# Fitting a nanobody to a HAD superfamily hydrolase

A surface that mixes tyrosine rings, methionine and isoleucine with acids and amides poses a double problem. A binder has to cover the greasy parts while finding partners for the polar groups it cuts off from water. Here that surface is a largely helical patch on a HAD superfamily hydrolase (subfamily IA, TIGR02254) from Bacillota, and the binder is a 120-residue nanobody.

Target sequence: MKKYIFLDIDNTLLDFNKCSKISIQEGFKKYGITYHEDVFDTFVKINDSLWEQIEEGKLTKTKLYEIRWNTIFRALKIDFEGHVFERYFVNSLNYIAKEVDGAYDLLQYLSNKYEVFLTSNAPYDQQWNRLKIADMLKYVKKIYASEKIGCAKPNKRFFNYCINDIGITDKNEIMIIGDSYSADVQGGINSQIETIWFDRNKKGINDSLATYKINSLYEIMNIL

Starting nanobody: EVQLLESGGGEVQPGGSLRLSCAASGFTFSSYNMSWYRQAPGKQREWVSVINTDGRTYYAESVKGRFTISRDNAKNTLYLQMSSLRAEDTAVYYCARFDKENPLQLKISWGQGTLVTVKP

Predicted complex (target, then binder):
């Protein structure tokens, strides 16, 4: 029945928290800043708070990049230029590729049964390089990035572009898998494609329109 | 029509072992990947392990190296061999199969569960 998998990258295959922890540890070493166990927890707390403000419309991404590391360093009582570390941090994340638990096993499983395509709202070259580092490229047919398509998930033109490019004639043969309800699940709804929502943080949207909801990538092996 | 009947739960000392069984009926058992889930008191149900139709097995990190999932397709039975049991393994354990036939209704077939209690 299913033949095609559209699979998200960030927070579905590659773990932002694992990647950012490594980046911060390496950055502290690079700049001679002593790394304490409180550093990562402080980053997570402040970063999550800033992204909540973006979701509420109270902050822009541009402003987040101006203030994030200054705010973190002030909270940690570290005397270092936040914009210098921010520039390092954003660049470093382009080259750090740590998997979400079960991501590699899932790709191996799916690639044996389906044609697997990756979808991302992040830049193509960034994602290609991270998947190369993670040794995941061999399991996928193509990466579809919003930058190259000219629109982003959840816009219906994103998945419709992918469908037309591949030559898919039956949308019932497609499963979309991703962690972002607003991008992946809503994108599937907008394009009339079935979805697996990877609710890794167990937020539990009661009126979810996703075809399936999971909390572990390994649960996909029961579905597909 | 689908039925899943778990058994083999009980009380055990820390470090002990138990073997859970799940008798399946009402579907072609050998055609489905099968899972174990568990639910500790006051917690959400969580995935524990899966065994695929080709015999490959996967485990949650919390049980890896201690639990072994297996199946006997001739007997339509799923197993979970649990060893090195810890207090945090105390839960009701459920055998599960996902129903692909009605994806818009998101149906998982569950058993009644079997209680595993690891003594403090």
């Amino acid at each position: 029945m299913k033949k095609y998998i559209f699979l998200d990258i960030d927070n579905t295959l590659l773990d932002f928290n694992k990647c950012s922890k490594i980046s911060i540890q390496e950055g502290f070493k690079k700049y001679g800043i002593t790394y304490h166990e409180d550093v990562f927890d402080t980053f997570v707390k402040i970063n999550d708070s800033l992204w909540e403000q973006i979701e509420e419309g109270k902050l822009t991404k541009t402003k987040l990049y101006e203030i994030r590391w200054n705010t973190i360093f002030r909270a940690l009582k570290i005397d270092f230029e936040g914009h210098v570390f921010e520039r390092y941090f954003v660049n470093s994340l382009n080259y750090i590729a740590k998997e979400v638990d079960g991501a590699y096993d899932l790709l191996q499983y799916l690639s044996n049964k389906y044609e697997v395509f990756l979808t991302s709202n992040a830049p193509y070259d960034q994602q290609w390089n991270r998947l190369k580092i993670a040794d995941m490229l061999k399991y996928v047919k193509k990466i579809y990035a919003s930058e190259k398509i000219g629109c982003a998930k959840p816009n219906k033109r994103f998945f419709n572009y992918c469908i037309n490019d591949i030559g898919i004639t039956d949308k019932n043969e497609i499963m979309i898998i991703g962690d972002s309800y607003s991008a992946d699940v809503q994108g599937g709804i907008n394009s009339q494609i079935e979805t697996i929502w990877f609710d890794r943080n167990k937020k539990g949207i009661n009126d979810s329109l996703a075809t399936y909801k999971i909390n572990s990538l390994y649960e996909i092996m029961n579905i597909l | 029509e689908v039925q899943l009947l778990e058994s083999g739960g009980g009380e055990v000392q820390p470090g002990g072992s138990l073997r859970l069984s799940c008798a399946a009926s009402g579907f072609t058992f050998s055609s489905y990947n099968m899972s174990w889930y568990r639910q500790a008191p006051g917690k959400q149900r969580e995935w524990v392990s899966v065994i695929n139709t080709d015999g490959r097995t996967y485990y949650a990190e919390s049980v890896k190296g201690r639990f072994t999932i297996s199946r006997d397709n001739a007997k339509n039975t799923l197993y979970l061999q649990m060893s090195s049991l810890r207090a945090e393994d105390t839960a009701v354990y459920y055998c599960a199969r996902f129903d692909k036939e009605n994806p818009l209704q998101l149906k998982i077939s569950w058993g009644q569960g079997t209680l595993v209690t690891v003594k403090p």

Every structure and every effect on binding here is a prediction model's judgement, not a measurement. Numbering runs sequentially along each chain, without an antibody scheme. Substitutions are always in the nanobody, and the residues they touch belong to the target. Each design is compared with the working design, the best so far.

## 1. Asn33→Leu and Leu106→Ile

Problem: Asn33 in CDR1 hydrogen-bonds to the target's Tyr109 and the backbone of Met221, while Leu106 in CDR3 rests against Tyr212. What happens with leucine and isoleucine in their places?

Solution: Predicted affinity decreases sharply, and no reliable binding pose emerges. Leucine cannot make the amide's hydrogen bonds, a likely cause, though neither substitution is tested alone.

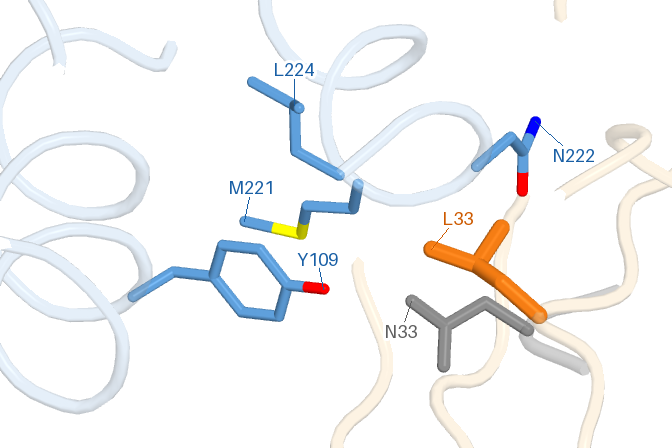
Asn33→Leu laid onto the earlier pose, with the old side chain gray, the new one orange, and target Tyr109, Met221, Asn222 and Leu224 blue. Throughout, dashed lines are the polar contacts of just the one model drawn; the text follows the consensus of the predictions, so the two can differ.

## 2. Asn52→Leu

Problem: Asn52 in CDR2 only grazes Tyr109 and Met221. How does a nonpolar side chain of similar size compare?

Solution: Predicted affinity increases greatly, and Leu52 enters the working design. It packs against Tyr109 and Met221, whose ring and thioether probably suit a hydrocarbon better than an amide.

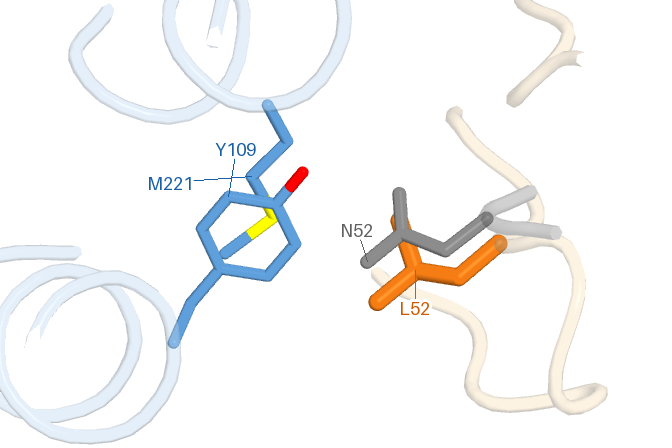
Asn52→Leu beside target Tyr109 and Met221.

## 3. Asn33→Ser and Lys100→Gly

Problem: Asn33 bonds to Tyr109 and Met221, and Lys100 in CDR3 brushes Asn222 and Ile223. What does shrinking both do?

Solution: The pair is predicted to be very harmful, leaving the nanobody's placement uncertain. Serine may be too short to reach asparagine's partners, and glycine may loosen CDR3.

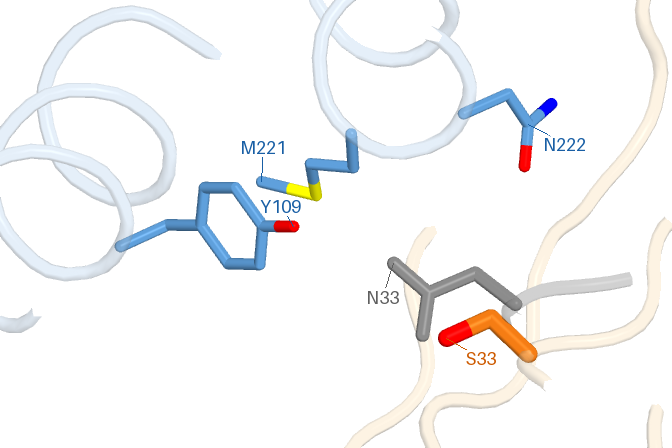
Asn33→Ser near target Tyr109, Met221 and Asn222.

## 4. Val50→Ser and Asp99→Ile

Problem: Val50 in CDR2 lightly touches Met221 and Asn222, and Asp99 in CDR3 just reaches Tyr212. What if the first turns polar and the second nonpolar?

Solution: Predicted affinity decreases. The pose shifts, with Ser50 grazing only Asn222 and Ile99 making no lasting contact. The nanobody's Leu106 gains packing against Ile223, but its Leu52 comes off Met221, which may account for the loss.

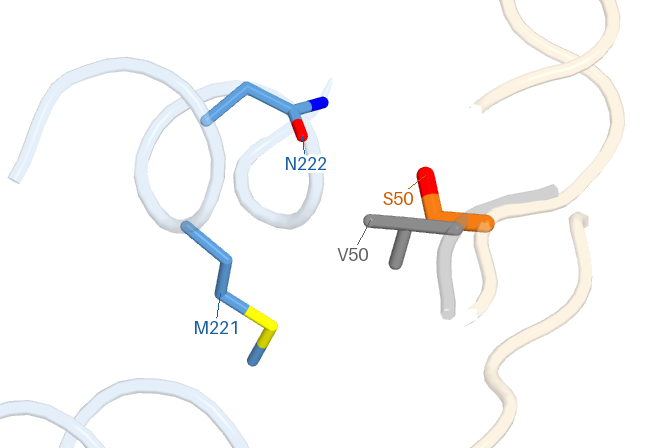
Val50→Ser with target Met221 and Asn222.

## 5. Ser35→Gly

Problem: Ser35 in CDR1 hydrogen-bonds to Asn222. What follows from removing its side chain?

Solution: This substitution alone is predicted to be very harmful, and no convincing complex is modelled. Losing the hydroxyl may be responsible, or glycine may make the supporting strand too flexible.

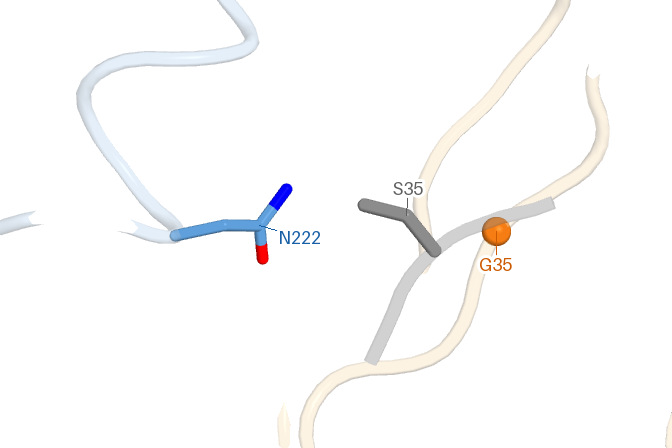
Ser35→Gly next to target Asn222.

## 6. Leu52→Met

Problem: Leu52 lies against Tyr109 and Met221. How does methionine, also nonpolar but longer and unbranched, fare there?

Solution: Predicted affinity decreases steeply, with no dependable pose. Greasiness alone seems insufficient, and leucine's compact, branched shape probably matters too.

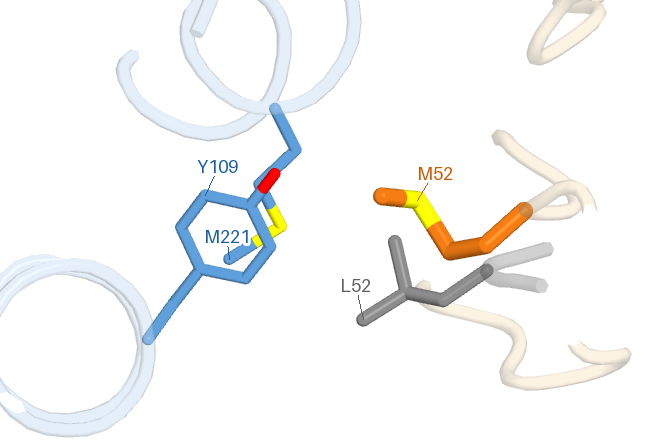
Leu52→Met beside target Tyr109 and Met221.

## 7. Ala96→His and Lys100→Arg

Problem: In CDR3, Ala96 has no stable contact and Lys100 skims Asn222 and Ile223. What do bulkier polar groups do here?

Solution: Predicted affinity increases, and both substitutions are carried forward. His96 hydrogen-bonds to Asn222, while the nanobody's Ser35 gives up its bond to that residue. Arg100 lightly touches Tyr212, Ile223 and Leu224, and the nanobody's Phe98 picks up packing against Tyr212. Histidine may be a better partner for Asn222, but the credit belongs to the pair.

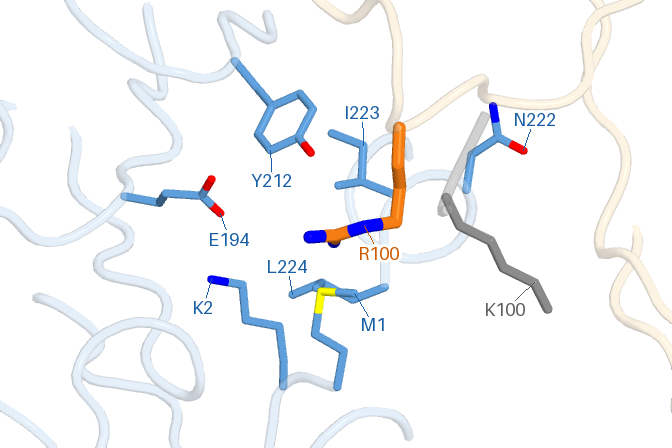
Lys100→Arg among target residues including Tyr212, Asn222, Ile223 and Leu224.

## 8. Thr53→Ile and His96→Ala

Problem: Thr53 in CDR2 makes no consistent contact, whereas His96 bonds to Asn222. What happens with isoleucine at 53 and alanine back at 96?

Solution: Together they are predicted to be harmful. Ile53 finds no partner, Ala96 scarcely reaches Asn222, and a salt bridge from the nanobody's Glu46 to the target's Lys202 disappears. This fits a useful role for His96, although Ile53 could share the blame.

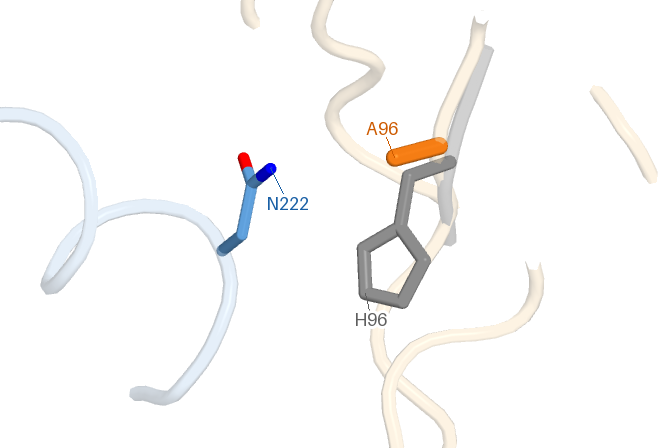
His96→Ala next to target Asn222.

## 9. Arg97→Lys

Problem: Arg97 in CDR3 makes glancing contact with Asn222. Does the kind of positive side chain matter?

Solution: Predicted affinity is about unchanged, and the working design keeps arginine. Lys97 has no persistent contact, suggesting that arginine's light touch contributes little.

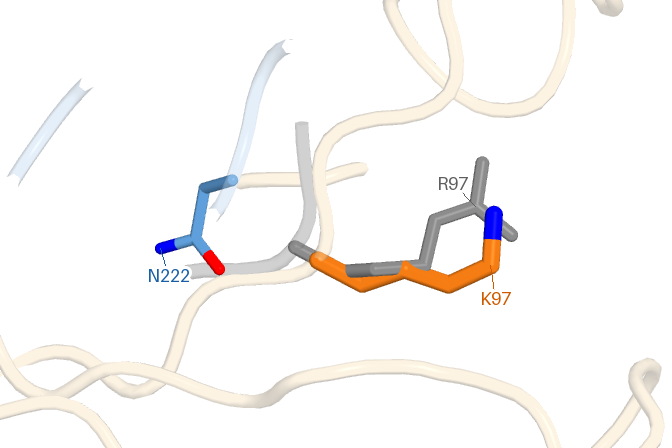
Arg97→Lys near target Asn222.

## 10. Tyr58→His and Phe98→Leu

Problem: Tyr58 in CDR2 sits against Asp105, Tyr218 and Met221, and Phe98 in CDR3 against Tyr212, Asn222 and Ile223. How do smaller side chains compare?

Solution: Predicted affinity decreases. His58 keeps the same neighbours, while Leu98 holds Tyr212 and Ile223 but no longer packs against Asn222. The larger rings probably cover these surfaces more fully, though their separate shares are unknown.

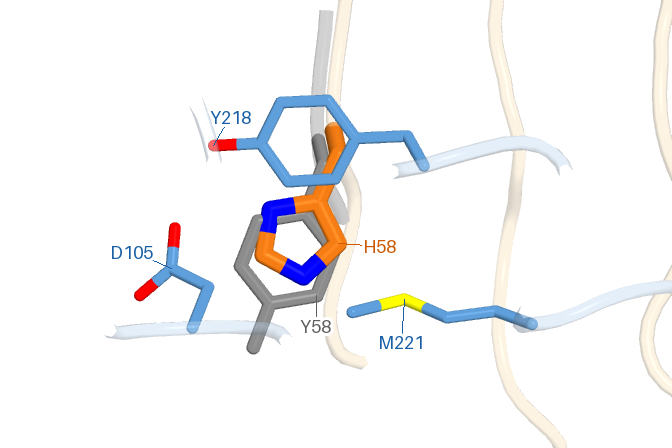
Tyr58→His with target Asp105, Tyr218 and Met221.

## 11. Asn33→Tyr

Problem: Asn33 hydrogen-bonds to Tyr109 and the Met221 backbone. What about tyrosine, which carries its polar group on a ring?

Solution: The substitution is predicted to be very harmful, and the nanobody cannot be placed reliably. The ring is probably too bulky, and would put its hydroxyl well beyond the amide's position.

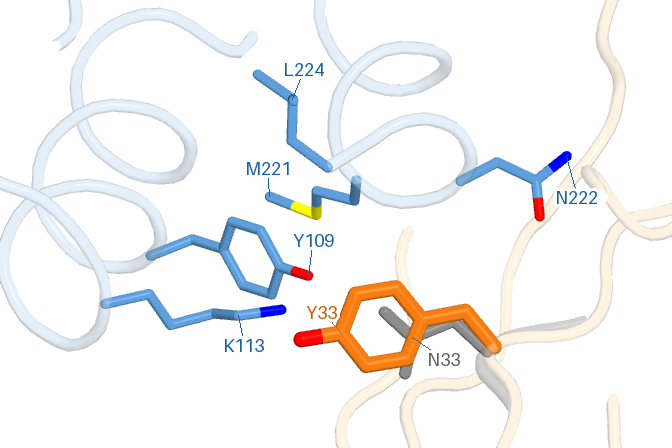
Asn33→Tyr laid onto the earlier pose, near target Tyr109, Lys113, Met221, Asn222 and Leu224.

## 12. Leu52→Ser and His96→Tyr

Problem: Leu52 covers Tyr109 and Met221, and His96 bonds to Asn222. What if the first shrinks and the second grows?

Solution: A large decrease in predicted affinity follows, without a trustworthy pose. Serine presumably gives up leucine's nonpolar packing, and tyrosine may crowd the space around Asn222.

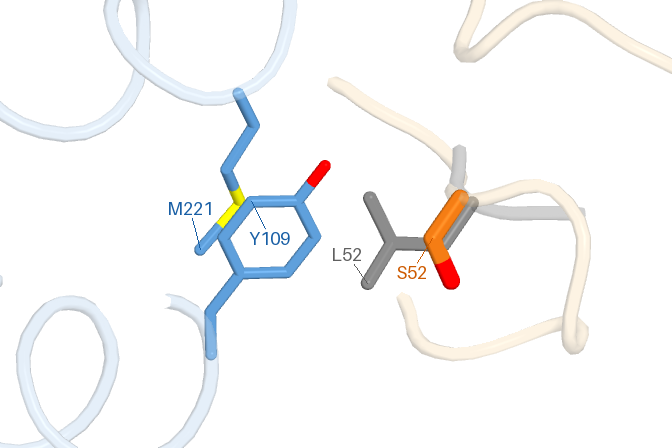
Leu52→Ser beside target Tyr109 and Met221.

## 13. Tyr58→Glu and Phe98→Ile

Problem: Tyr58 contacts Asp105, Tyr218 and Met221, while Phe98 meets Tyr212, Asn222 and Ile223. How do an acid and a branched hydrocarbon perform instead?

Solution: The combination is predicted to be strongly harmful, and the binding geometry is unresolved. Both rings are gone, and glutamate could be repelled by the target's Asp105.

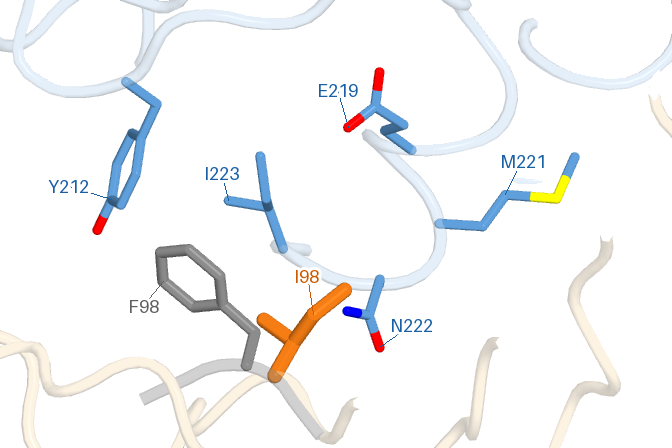
Phe98→Ile laid onto the earlier pose, near target Tyr212, Glu219, Met221, Asn222 and Ile223.

## 14. Ser35→Gly and Tyr58→Phe

Problem: Ser35 now only brushes Asn222, and Tyr58 still packs against Asp105, Tyr218 and Met221. What happens when each loses its hydroxyl?

Solution: Predicted affinity decreases sharply, and no clear pose remains. Gly35 is the likelier cause, given design 5, but Phe58 cannot be cleared. Since Ser35 no longer bonds to Asn222, it may matter for the nanobody's own structure.

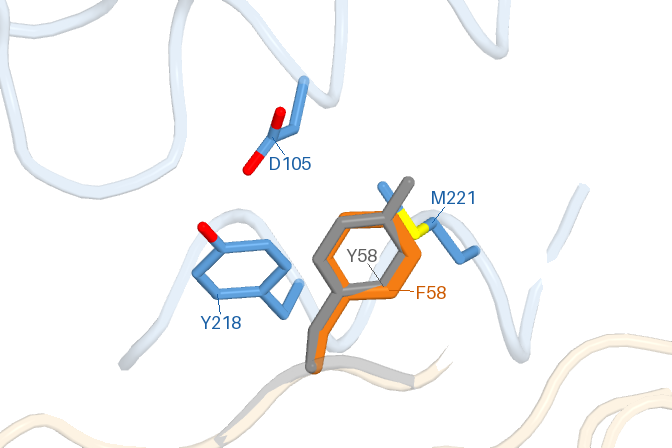
Tyr58→Phe laid onto the earlier pose, with target Asp105, Tyr218 and Met221.

## 15. Arg97→His and Leu104→Gly

Problem: In CDR3, Arg97 grazes Asn222 and Leu104 grazes Thr211. What do histidine and glycine do at these peripheral positions?

Solution: The pair is predicted to be helpful and joins the working design. Neither new residue holds a steady contact, and the salt bridge from the nanobody's Glu46 to Lys202 is lost. The contacts do not explain the gain.

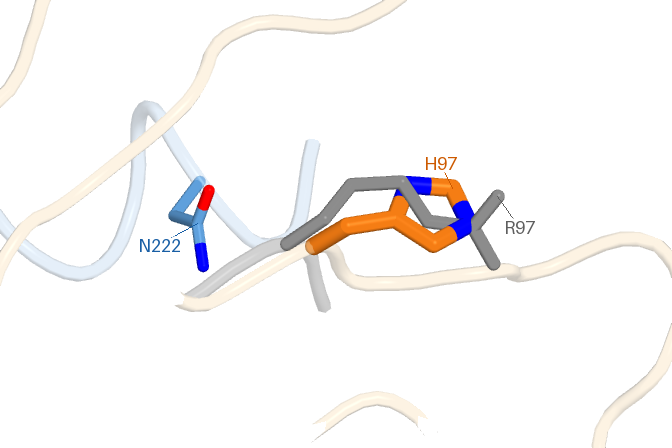
Arg97→His near target Asn222.

## 16. Asn33→Phe and Phe98→Thr

Problem: Asn33 bonds to Tyr109 and Met221, and Phe98 rests on Tyr212 and Ile223. What if the polar position becomes aromatic and the aromatic one polar?

Solution: Predicted affinity decreases greatly, with no credible pose to inspect. Phenylalanine cannot supply the amide's hydrogen bonds, and threonine offers little nonpolar surface, so either could be responsible.

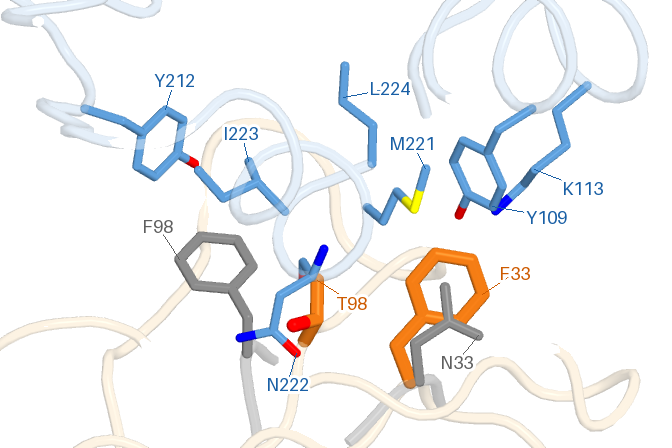
Phe98→Thr and Asn33→Phe laid onto the earlier pose, among target residues including Tyr109, Tyr212, Met221 and Ile223.

## 17. Tyr58→Pro and Phe98→Met

Problem: Tyr58 spans Asp105, Tyr218 and Met221, and Phe98 covers Tyr212 and Ile223. How do proline and methionine compare?

Solution: They are predicted to be very harmful together. Met98 keeps phenylalanine's partners, but Pro58 packs only against Tyr218. That points toward proline, which may also distort its strand, although it is not tested alone.

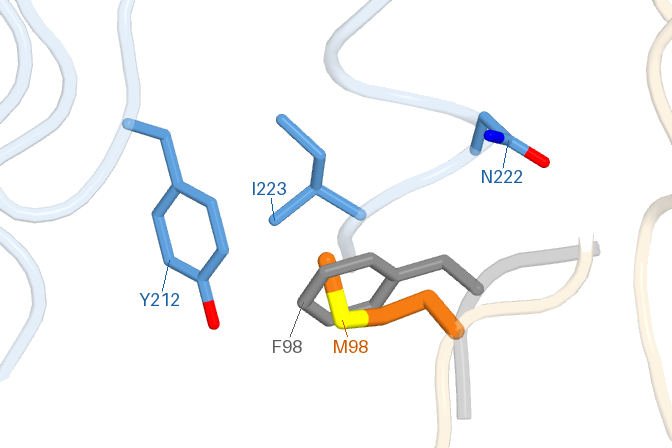
Phe98→Met with target Tyr212, Asn222 and Ile223.

## What this target wants

The best overall is design 15, whose predicted affinity is far above that of the start. It carries Asn52→Leu, Ala96→His, Arg97→His, Lys100→Arg and Leu104→Gly, and its interface is modelled with confidence.

Final nanobody: EVQLLESGGGEVQPGGSLRLSCAASGFTFSSYNMSWYRQAPGKQREWVSVILTDGRTYYAESVKGRFTISRDNAKNTLYLQMSSLRAEDTAVYYCHHFDRENPGQLKISWGQGTLVTVKP

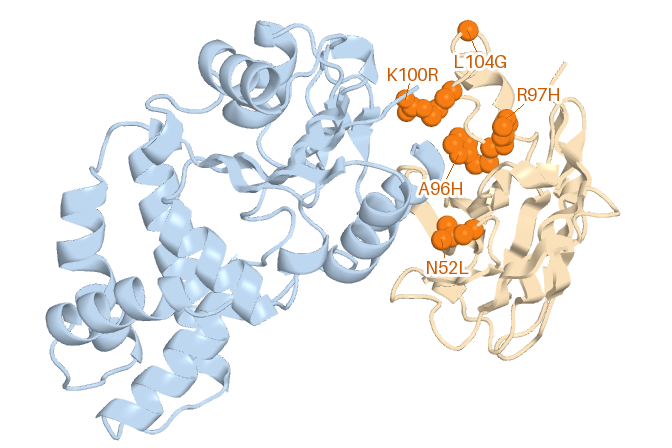
The final complex, with the target pale blue, the nanobody pale orange, and side chains that differ from the start as orange spheres.

The predictions favor close nonpolar packing alongside well-placed hydrogen bonds. Leucine at 52, against the target's Tyr109 and Met221, is the only gain traced to a single substitution. They also favor large rings at 58 and 98: tyrosine over Asp105, Tyr218 and Met221, and phenylalanine over Tyr212 and Ile223. The framework's Trp47 packs against Ser216, Tyr218 and Glu219, and its Tyr37 hydrogen-bonds to Glu219, though neither is varied.

On the polar side, the predictions favor asparagine at 33, bonding to Tyr109 and the Met221 backbone. His96 and Arg100 are favored as a pair. In the final model Arg100 bonds to the Ile223 backbone and packs against Leu224, while His96 is no longer among the main contacts.

The predictions argue against glycine at 35, methionine or a small polar residue at 52, any tested replacement for Asn33, and giving up the large rings at 58 and 98 together. The room for change appears to lie at lightly engaged CDR3 positions such as 97 and 104.